A binder for this site on small ribosomal subunit protein bS6, from Hyphomicrobiales, faces mixed chemistry. The target's strands and loops expose aliphatic and aromatic side chains alongside glutamates and arginines. Burying the nonpolar groups is generally favorable, but taking water away from a charge is costly unless a polar partner replaces it.

The target sequence is: MPLYEHVYLARQDITNQQVESITKSIEDTVKDEGGSIDRIEYWGLRQLAYKIKKNRKAHYTMMNINASSETLKKVERQISLNENILRHISIKVDKFEDGPSLMMNSRSTESSE

The starting binder is a nanobody: QVQLAETGGGLVQPGGARTLSCAASESIFRFLIMGWYRQAPGKPRELVAEIDVFGGTNYGDSLKGRFTISRDNAANTVNLQMNNLAPEDTALYYCNARRFRQGSNDAYWGQGTQVTVSS

Backbone model:
């Protein structure tokens, strides 16, 4: 079954709980269609070089999705109907990478450690 | 066979400005993150700036807001505007390209372009 690295961006003015609800809804759709989620990473509210629909920042979320292309199309349709989602991309891959993304480091980068 | 070509290096006076450009041999839409790293003699390679396909940016800690990255998908380029350059900015500057989940070791790298800041 195909493997996808999926990233979506949400409006800056929603809460982290609202982002978690969107992620849960996507996860539920994937699982209901017989797929699975290998990893979810929230990359935080991040600065954009260019505004997207008047947003200067966006909430980034990454999901490793194991699902058929039909299931991914349903997820993408669900995303297109959600006014809180600004952008998304899914890249088909041969394997999932182990361990946390480099993007997780910028959430935890502090001079102390 | 993707190739990344850096241009814009050279000699610059302290306080000066310079724009580096990285051109890809193919459409850069396949690279979700593109960016610049630098390596000064005797130091490890460090992140300068990166920009993703959505326009999200990440800057190295030591730059103090003097550098700006931009991405022009129509021109297949990523640019680094460097302002108020100082001798400590002297380094070999590398362009790279990768997926969000890839580490820097798995990225495509350019050959590098030298920036030398001296009076």
């Amino acid at each position: 079954m195909p493997l996808y690295e999926h990233v979506y961006l949400a409006r800056q003015d929603i809460t982290n709980q609202q982002v978690e609800s969107i992620t849960k809804s996507i996860e539920d759709t994937v699982k209901d269609e017989g797929g699975s989620i290998d990893r979810i990473e929230y990359w935080g509210l991040r600065q954009l070089a260019y505004k997207i629909k008047k947003n200067r920042k966006a909430h980034y979320t990454m999901m490793n999705i194991n699902a058929s292309s039909e299931t991914l199309k349903k997820v993408e349709r669900q995303i297109s109907l959600n006014e809180n989602i600004l952008r998304h991309i899914s890249i088909k891959v041969d394997k999932f990478e182990d361990g946390p993304s480099l993007m997780m480091n910028s959430r935890s980068t502090e001079s102390s450690e | 066979q993707v190739q990344l070509a850096e241009t814009g290096g050279g000699l610059v006076q302290p306080g000066g400005a310079r724009t580096l450009s990285c051109a890809a041999s193919e459409s850069i839409f396949r690279f979700l993150i593109m960016g610049w790293y630098r390596q000064a003699p005797g130091k490890p390679r460090e992140l300068v700036a990166e920009i993703d396909v959505f326009g999200g940016t990440n800057y190295g800690d030591s730059l103090k807001g003097r550098f700006t990255i931009s991405r022009d998908n129509a021109a297949n380029t990523v640019n680094l505007q460097m302002n108020n350059l100082a001798p400590e900015d002297t380094a070999l500057y590398y362009c790279n390209a990768r997926r969000f989940r890839q580490g820097s070791n798995d990225a495509y790298w350019g050959q590098g372009t030298q920036v030398t800041v001296s009076s």

All structures and binding effects here are computed rather than measured, and may be mistaken. Residues are numbered sequentially along each chain, not by an antibody scheme.

The nanobody starts out using mainly two of its binding loops, CDR2 and CDR3. In CDR2, Asp52 hydrogen bonds to target Tyr60, and binder Phe54 lies against the target's strands. CDR3 presents Phe100 between Arg99 and Arg101, which both form salt bridges with target glutamates. Each candidate is made from the best design so far, called the reference, and compared with it.

## Candidate 1: position 104

Mutating serine 104 to tryptophan in CDR3 is expected to enhance affinity. Both side chains only graze target Leu102, so the contacts do not explain the gain. This candidate becomes the reference, and Trp104 is carried forward.

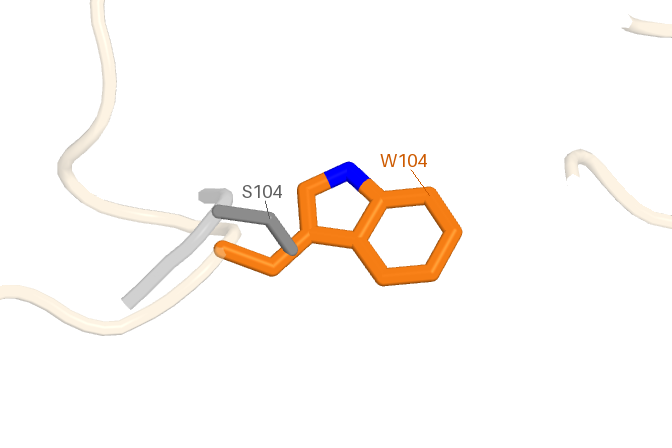
Serine 104 to tryptophan, with the old side chain gray and the new one orange; target residues, blue in close-ups, are too distant to appear here. Throughout, dashed lines are the polar contacts of just the one model drawn; the text follows the consensus of the predictions, so the two can differ.

## Candidate 2: positions 99 and 101

With arginine 99 to leucine and arginine 101 to glycine, both in CDR3, the nanobody is predicted to bind far worse. The arginines' salt bridges to target Glu5, Glu41 and Glu97 disappear, and the pose changes. Leu99 now lies against target Trp43 and Tyr60, while Gly101 forms a backbone hydrogen bond with target Ala49. The charge pairs probably help to fix the original orientation.

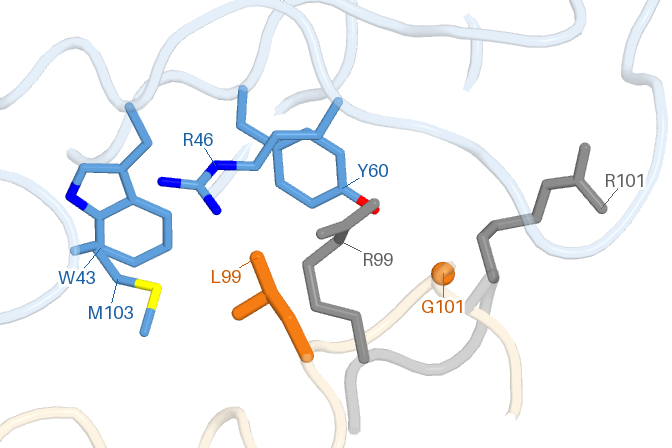
Arginine 99 to leucine and arginine 101 to glycine near target Trp43, Arg46, Tyr60 and Met103, with the old binder laid onto the new pose.

## Candidate 3: positions 99 and 100

Arginine 99 to lysine, together with phenylalanine 100 to valine, is expected to reduce affinity greatly. In the reference, Arg99 pairs with target Glu5 and Glu97, and Phe100 nestles among target Val7, Trp43, Tyr60 and Met103. The candidate cannot be placed reliably on the target. Keeping the positive charge does not save this combination, though either mutation could be responsible.

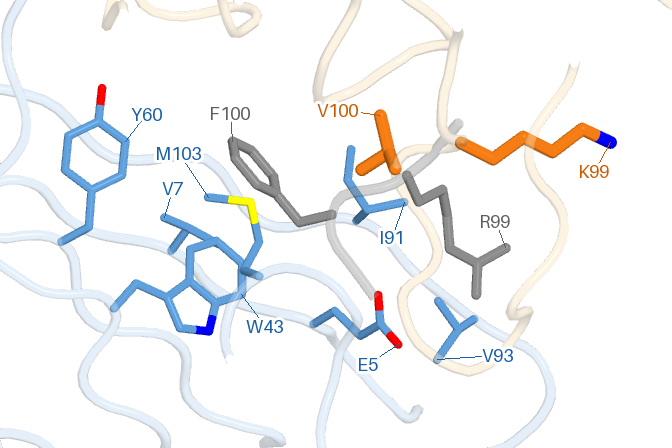
Arginine 99 to lysine and phenylalanine 100 to valine, with target Glu5, Val7, Trp43 and Tyr60.

## Candidate 4: positions 54 and 101

This candidate changes phenylalanine 54 to leucine in CDR2 and arginine 101 to leucine in CDR3, and is predicted to bind worse. Leu54 keeps contact with target Val7, Leu9 and Ile89 and gains a backbone hydrogen bond to Arg87, but loses the ring's packing against Tyr60, Arg87 and His88. Leu101 still touches target Glu5, Met62 and Glu97, yet cannot reproduce arginine's salt bridge or hydrogen bonds. Both losses may contribute.

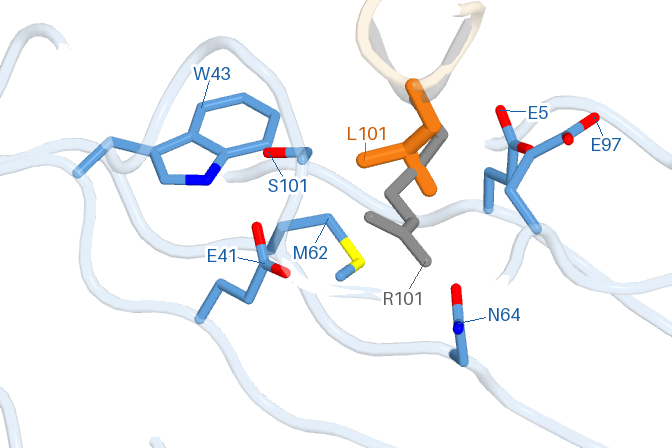
Arginine 101 to leucine, with target Glu5, Glu41, Trp43, Met62 and Glu97.

## Candidate 5: position 58

Asparagine 58 to glutamate, in CDR2, leaves predicted affinity about the same. Asn58 only brushes target Ser106, whereas Glu58 hydrogen bonds to it and forms a salt bridge with target Arg46. The cost of partly dehydrating a carboxylate may cancel what these interactions provide. The reference keeps Asn58.

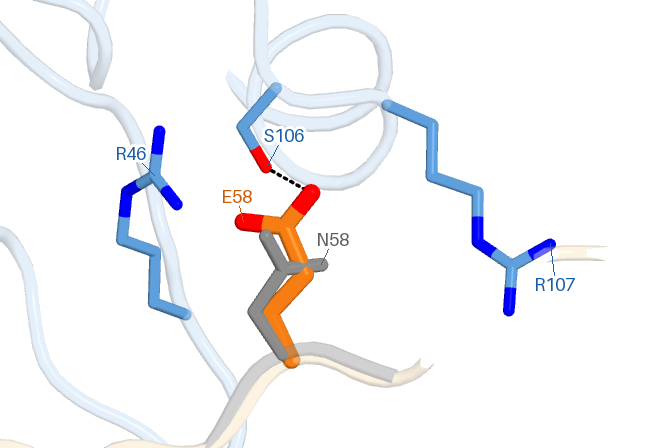
Asparagine 58 to glutamate, with target Arg46, Ser106 and Arg107.

## Candidate 6: positions 51 and 53

Two CDR2 mutations, isoleucine 51 to valine and valine 53 to phenylalanine, are together expected to reduce affinity. Position 51 loses a marginal contact with target Ala49, while Phe53 turns a light touch on target Ile89 into closer packing. These contacts do not readily explain the decline.

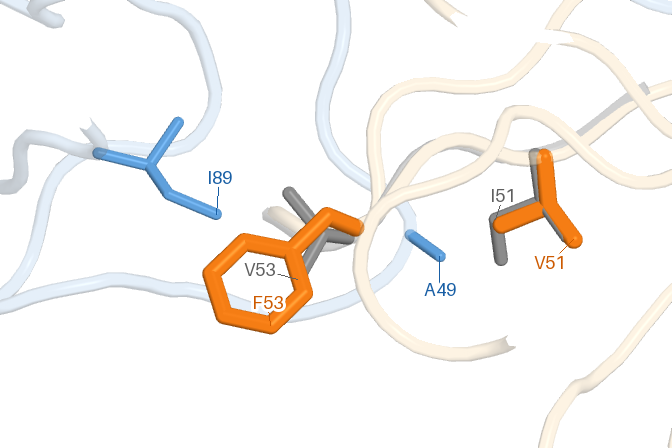
Isoleucine 51 to valine and valine 53 to phenylalanine, with target Ala49 and Ile89.

## Candidate 7: position 55

Changing glycine 55 to valine in CDR2 gives a nanobody predicted to bind about as well as the reference. The main-chain hydrogen bond with target Ala49 survives, and the new side chain rests against target Tyr50. There seems to be room for a small branched group but no net benefit, and the mutation is not kept.

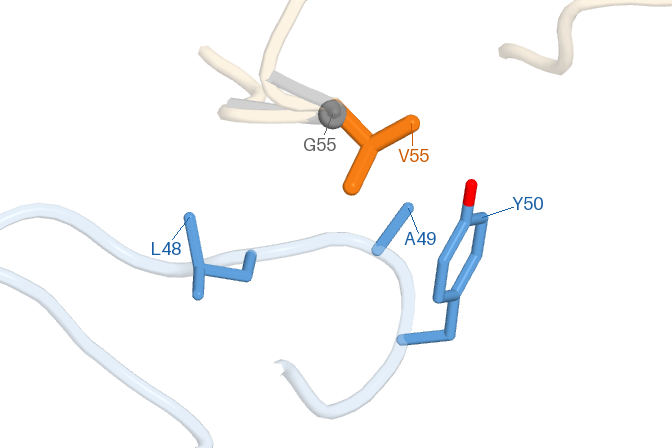
Glycine 55 to valine, with target Leu48, Ala49 and Tyr50.

## Candidate 8: positions 52 and 55

Aspartate 52 to tyrosine with glycine 55 to phenylalanine is expected to reduce affinity sharply. The original CDR2 residues hydrogen bond to target Tyr60 and Ala49, respectively, and no dependable pose emerges for their replacements. Two aromatic rings may crowd a loop that approaches the target closely, although their effects cannot be separated.

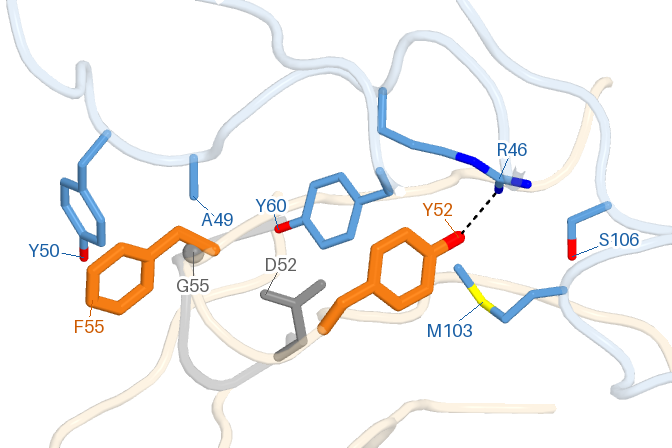
Aspartate 52 to tyrosine and glycine 55 to phenylalanine, with target Ala49, Tyr50 and Tyr60.

## Candidate 9: positions 98 and 106

When CDR3 takes arginine 98 to leucine and aspartate 106 to serine, it gives a candidate predicted to bind much worse. Position 98 hardly reaches target Leu102 in either form. Binder Ser106 makes no lasting target contact, and removing a negative charge near target Glu97 looks helpful in principle. The interface therefore offers no explanation; perhaps the original residues support the loop's shape.

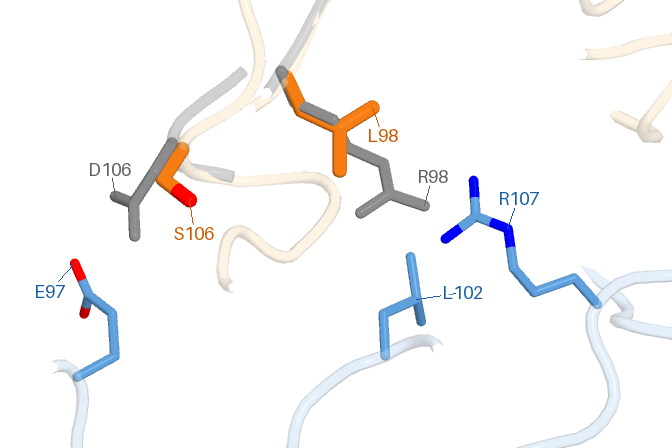
Arginine 98 to leucine and aspartate 106 to serine, with target Glu97, Leu102 and Arg107.

## Candidate 10: position 101

On its own, arginine 101 to aspartate is expected to reduce affinity greatly. Although it lies near target Arg39, Arg101 forms a salt bridge with target Glu41 and hydrogen bonds to the target's Ser101 and its backbone at Glu97 and Gly99. The candidate has no reliable pose. A short carboxylate cannot donate those bonds and is probably repelled by the glutamates.

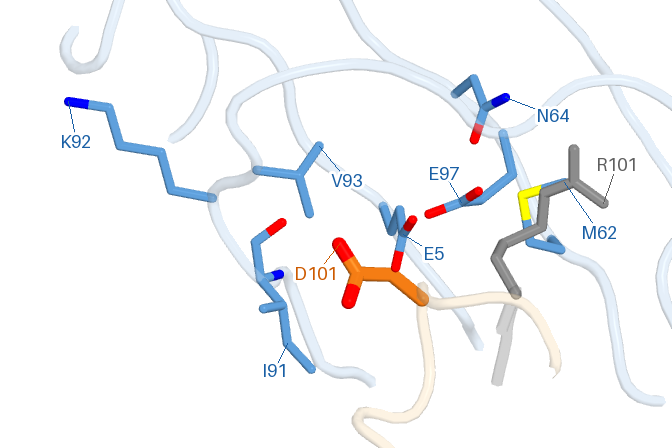
Arginine 101 to aspartate, laid onto the earlier design's pose, with target Glu5, Met62 and Glu97.

## Candidate 11: position 52

Aspartate 52 to glutamate yields a binder predicted to bind far worse. Glu52 still hydrogen bonds to target Tyr60 but no longer packs against it. Binder Phe54 and Phe100 also lose their packing with that tyrosine, and binder Thr57 loses its backbone bond to target Gln47. One extra methylene appears to disturb the fit across both loops.

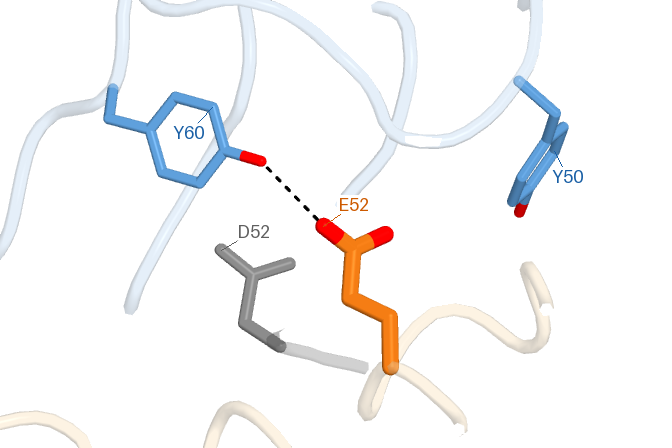
Aspartate 52 to glutamate, with target Tyr50 and Tyr60.

## Candidate 12: positions 52 and 107

Combining aspartate 52 to asparagine in CDR2 with alanine 107 to serine in CDR3 is expected to reduce affinity severely. Like glutamate, Asn52 keeps the hydrogen bond to target Tyr60 without the packing, and the bond between binder Thr57 and target Gln47 again disappears. Position 107 has no consistent target contact before or after. Both length and charge may matter at position 52, though an indirect effect of the serine remains possible.

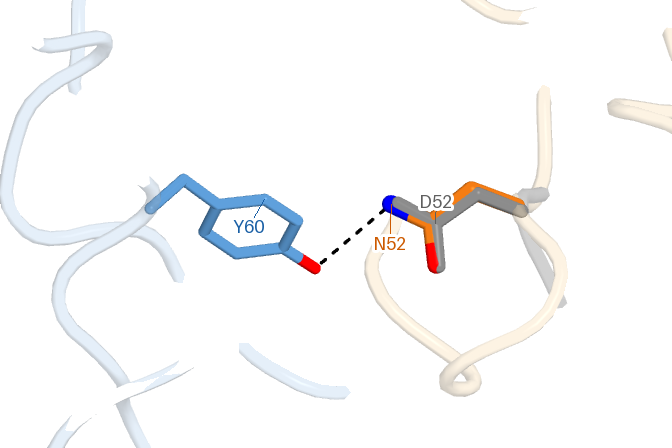
Aspartate 52 to asparagine, with target Tyr60.

## Candidate 13: position 101

After mutation of arginine 101 to histidine, the nanobody is predicted to bind much worse. His101 hydrogen bonds to target Glu5 and preserves packing with Glu5, Met62 and Glu97. However, the salt bridge to target Glu41 and arginine's hydrogen bonds are gone. A shorter, mostly neutral ring seems unable to stand in for the guanidinium group.

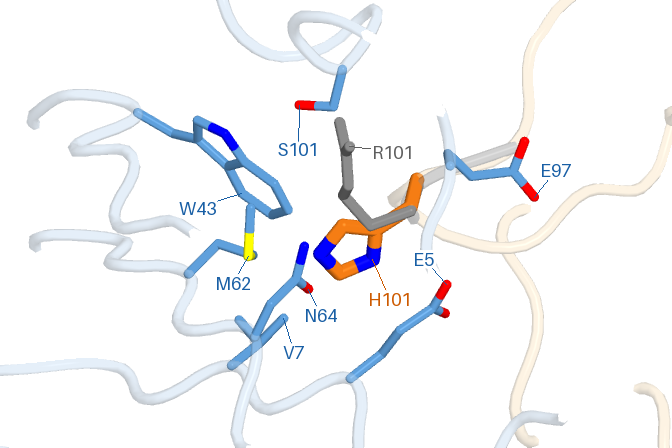
Arginine 101 to histidine, with target Glu5, Met62, Glu97 and Ser101.

## Candidate 14: position 101

Arginine 101 to glycine, now alone, is expected to reduce affinity greatly. Only a backbone hydrogen bond to target Glu5 replaces the side chain's packing and polar network. This mutation is thus damaging even without the change at position 99 that accompanies it in candidate 2. Greater loop flexibility may add to the cost.

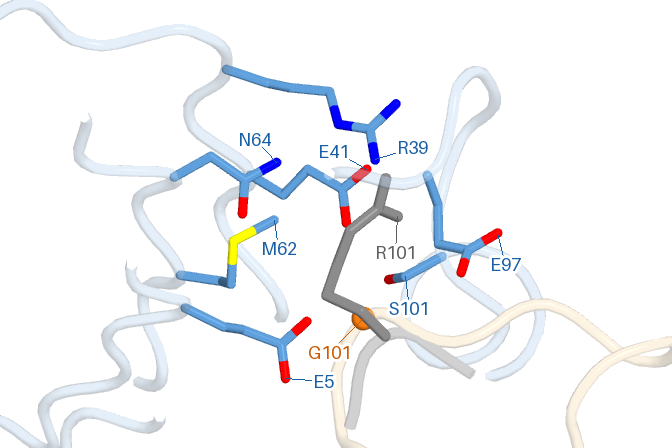
Arginine 101 to glycine, with target Glu5, Glu41, Met62 and Glu97.

## Candidate 15: positions 31 and 54

A candidate carrying phenylalanine 31 to leucine in CDR1 and phenylalanine 54 to aspartate in CDR2 is predicted to bind far worse. In the reference both rings touch target Ile89, and Phe54 also covers a patch that includes target Val7, Leu9 and Tyr60. The new pose is uncertain. Placing a charge on that largely nonpolar surface is a plausible cause, but the pair does not isolate it.

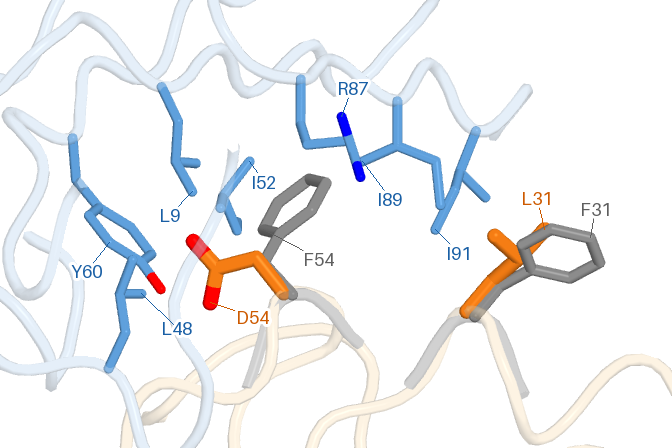
Phenylalanine 31 to leucine and phenylalanine 54 to aspartate, laid onto the earlier design's pose, with target Leu9, Tyr60, Arg87 and Ile89.

## Candidate 16: position 100

Phenylalanine 100 to leucine in CDR3 is expected to reduce affinity sharply. Leu100 meets target Ile91 instead of Val7, Trp43, Tyr60 and Met103. Its neighbor Arg101 also loses its bonds to target Glu41 and Ser101. The ring appears both to cover the aromatic patch and to position the arginine, which hydrophobicity alone does not achieve.

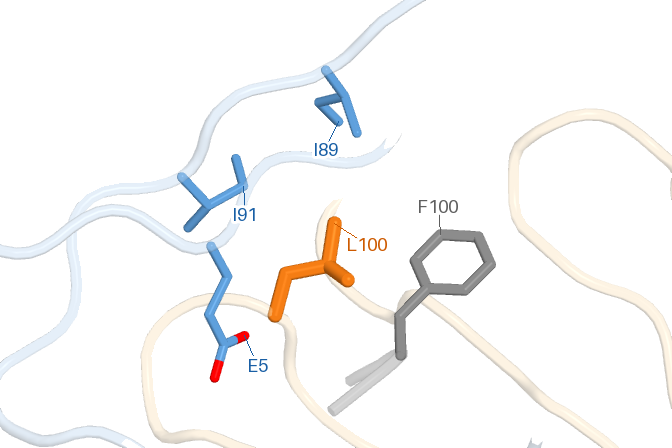
Phenylalanine 100 to leucine near target Glu5, Ile89 and Ile91, with the old binder laid onto the new pose.

## Candidate 17: positions 58 and 101

With asparagine 58 to histidine in CDR2 and arginine 101 to tryptophan in CDR3, the design is predicted to bind much worse. No trustworthy pose is available to show new contacts. Asn58 has only a glancing contact with target Ser106 to lose, so the single mutations at position 101 make loss of arginine's polar network the likelier cause.

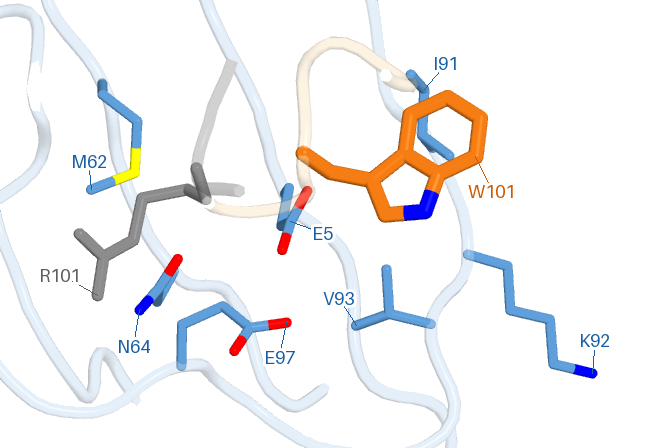
Arginine 101 to tryptophan, laid onto the earlier design's pose, with target Glu5, Met62 and Glu97.

## Candidate 18: positions 31 and 56

Phenylalanine 31 to leucine in CDR1, paired with glycine 56 to tryptophan in CDR2, is expected to enhance affinity. Leu31 retains contact with target Ile89 and adds Ile91. Where Gly56 merely skims target Gln47, Leu48 and Tyr60, Trp56 lies against target Arg46, Met103 and Ser106. The added packing seems to outweigh the loss of the backbone bond between binder Thr57 and target Gln47. Neither mutation can be credited alone, and both enter the new reference.

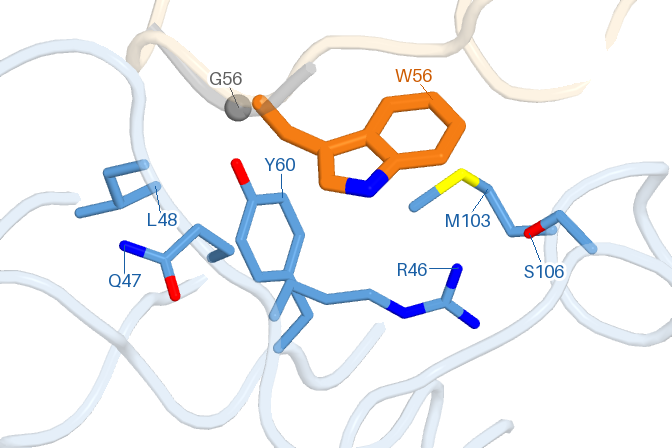
Glycine 56 to tryptophan, with target Arg46, Gln47, Met103 and Ser106.

## Candidate 19: positions 31 and 100

Returning leucine 31 to phenylalanine while changing phenylalanine 100 to valine gives a candidate predicted to bind far worse. In the reference, Leu31 touches target Ile89 and Ile91, and Phe100 touches target Val7, Trp43 and Tyr60. The candidate cannot be positioned with confidence. Since earlier references accommodate Phe31, and every replacement of Phe100 accompanies a large decline, the valine is the stronger suspect.

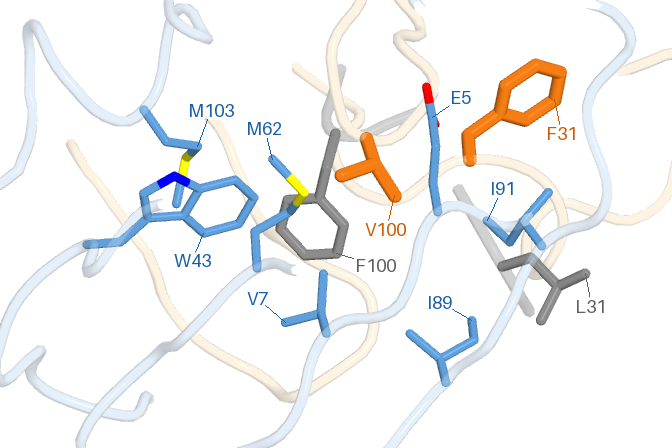
Leucine 31 to phenylalanine and phenylalanine 100 to valine, with target Val7, Trp43, Ile89 and Ile91.

## What the predictions favor

The best design overall is candidate 18, which is predicted to bind far better than the start and has a confidently modelled interface. It carries serine 104 to tryptophan, phenylalanine 31 to leucine and glycine 56 to tryptophan.

Its sequence is: QVQLAETGGGLVQPGGARTLSCAASESIFRLLIMGWYRQAPGKPRELVAEIDVFGWTNYGDSLKGRFTISRDNAANTVNLQMNNLAPEDTALYYCNARRFRQGWNDAYWGQGTQVTVSS

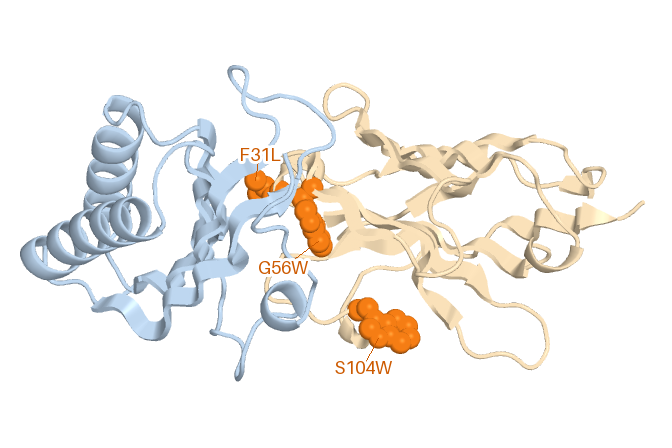
The whole final complex, with the target pale blue, the binder pale orange and the side chains that differ from the start as orange spheres.

The predictions favor an aromatic center with closely fitted polar groups beside it. Binder Phe100 covers target Val7, Trp43 and Tyr60, while binder Arg101 supplies the reach, charge and hydrogen bond donors suited to the acidic region around target Glu41 and Glu97. At binder position 52, the short carboxylate of aspartate is preferred against target Tyr60. Binder Phe54 on the nonpolar strand surface and Arg99 beside the glutamates also appear worth keeping, as does the binder's Arg98 and Asp106 pair, though that evidence comes only from double mutations.

Around this center, the predictions favor Leu31 together with Trp56, apparently for their added packing, and Trp104 for reasons the contacts leave open. Extra contacts from binder Val55 or Glu58 bring no expected gain. The changes to avoid are replacing Arg101, shrinking Phe100 to an aliphatic residue and altering Asp52 even conservatively; a charge at position 54 and rings at both 52 and 55 also look unfavorable.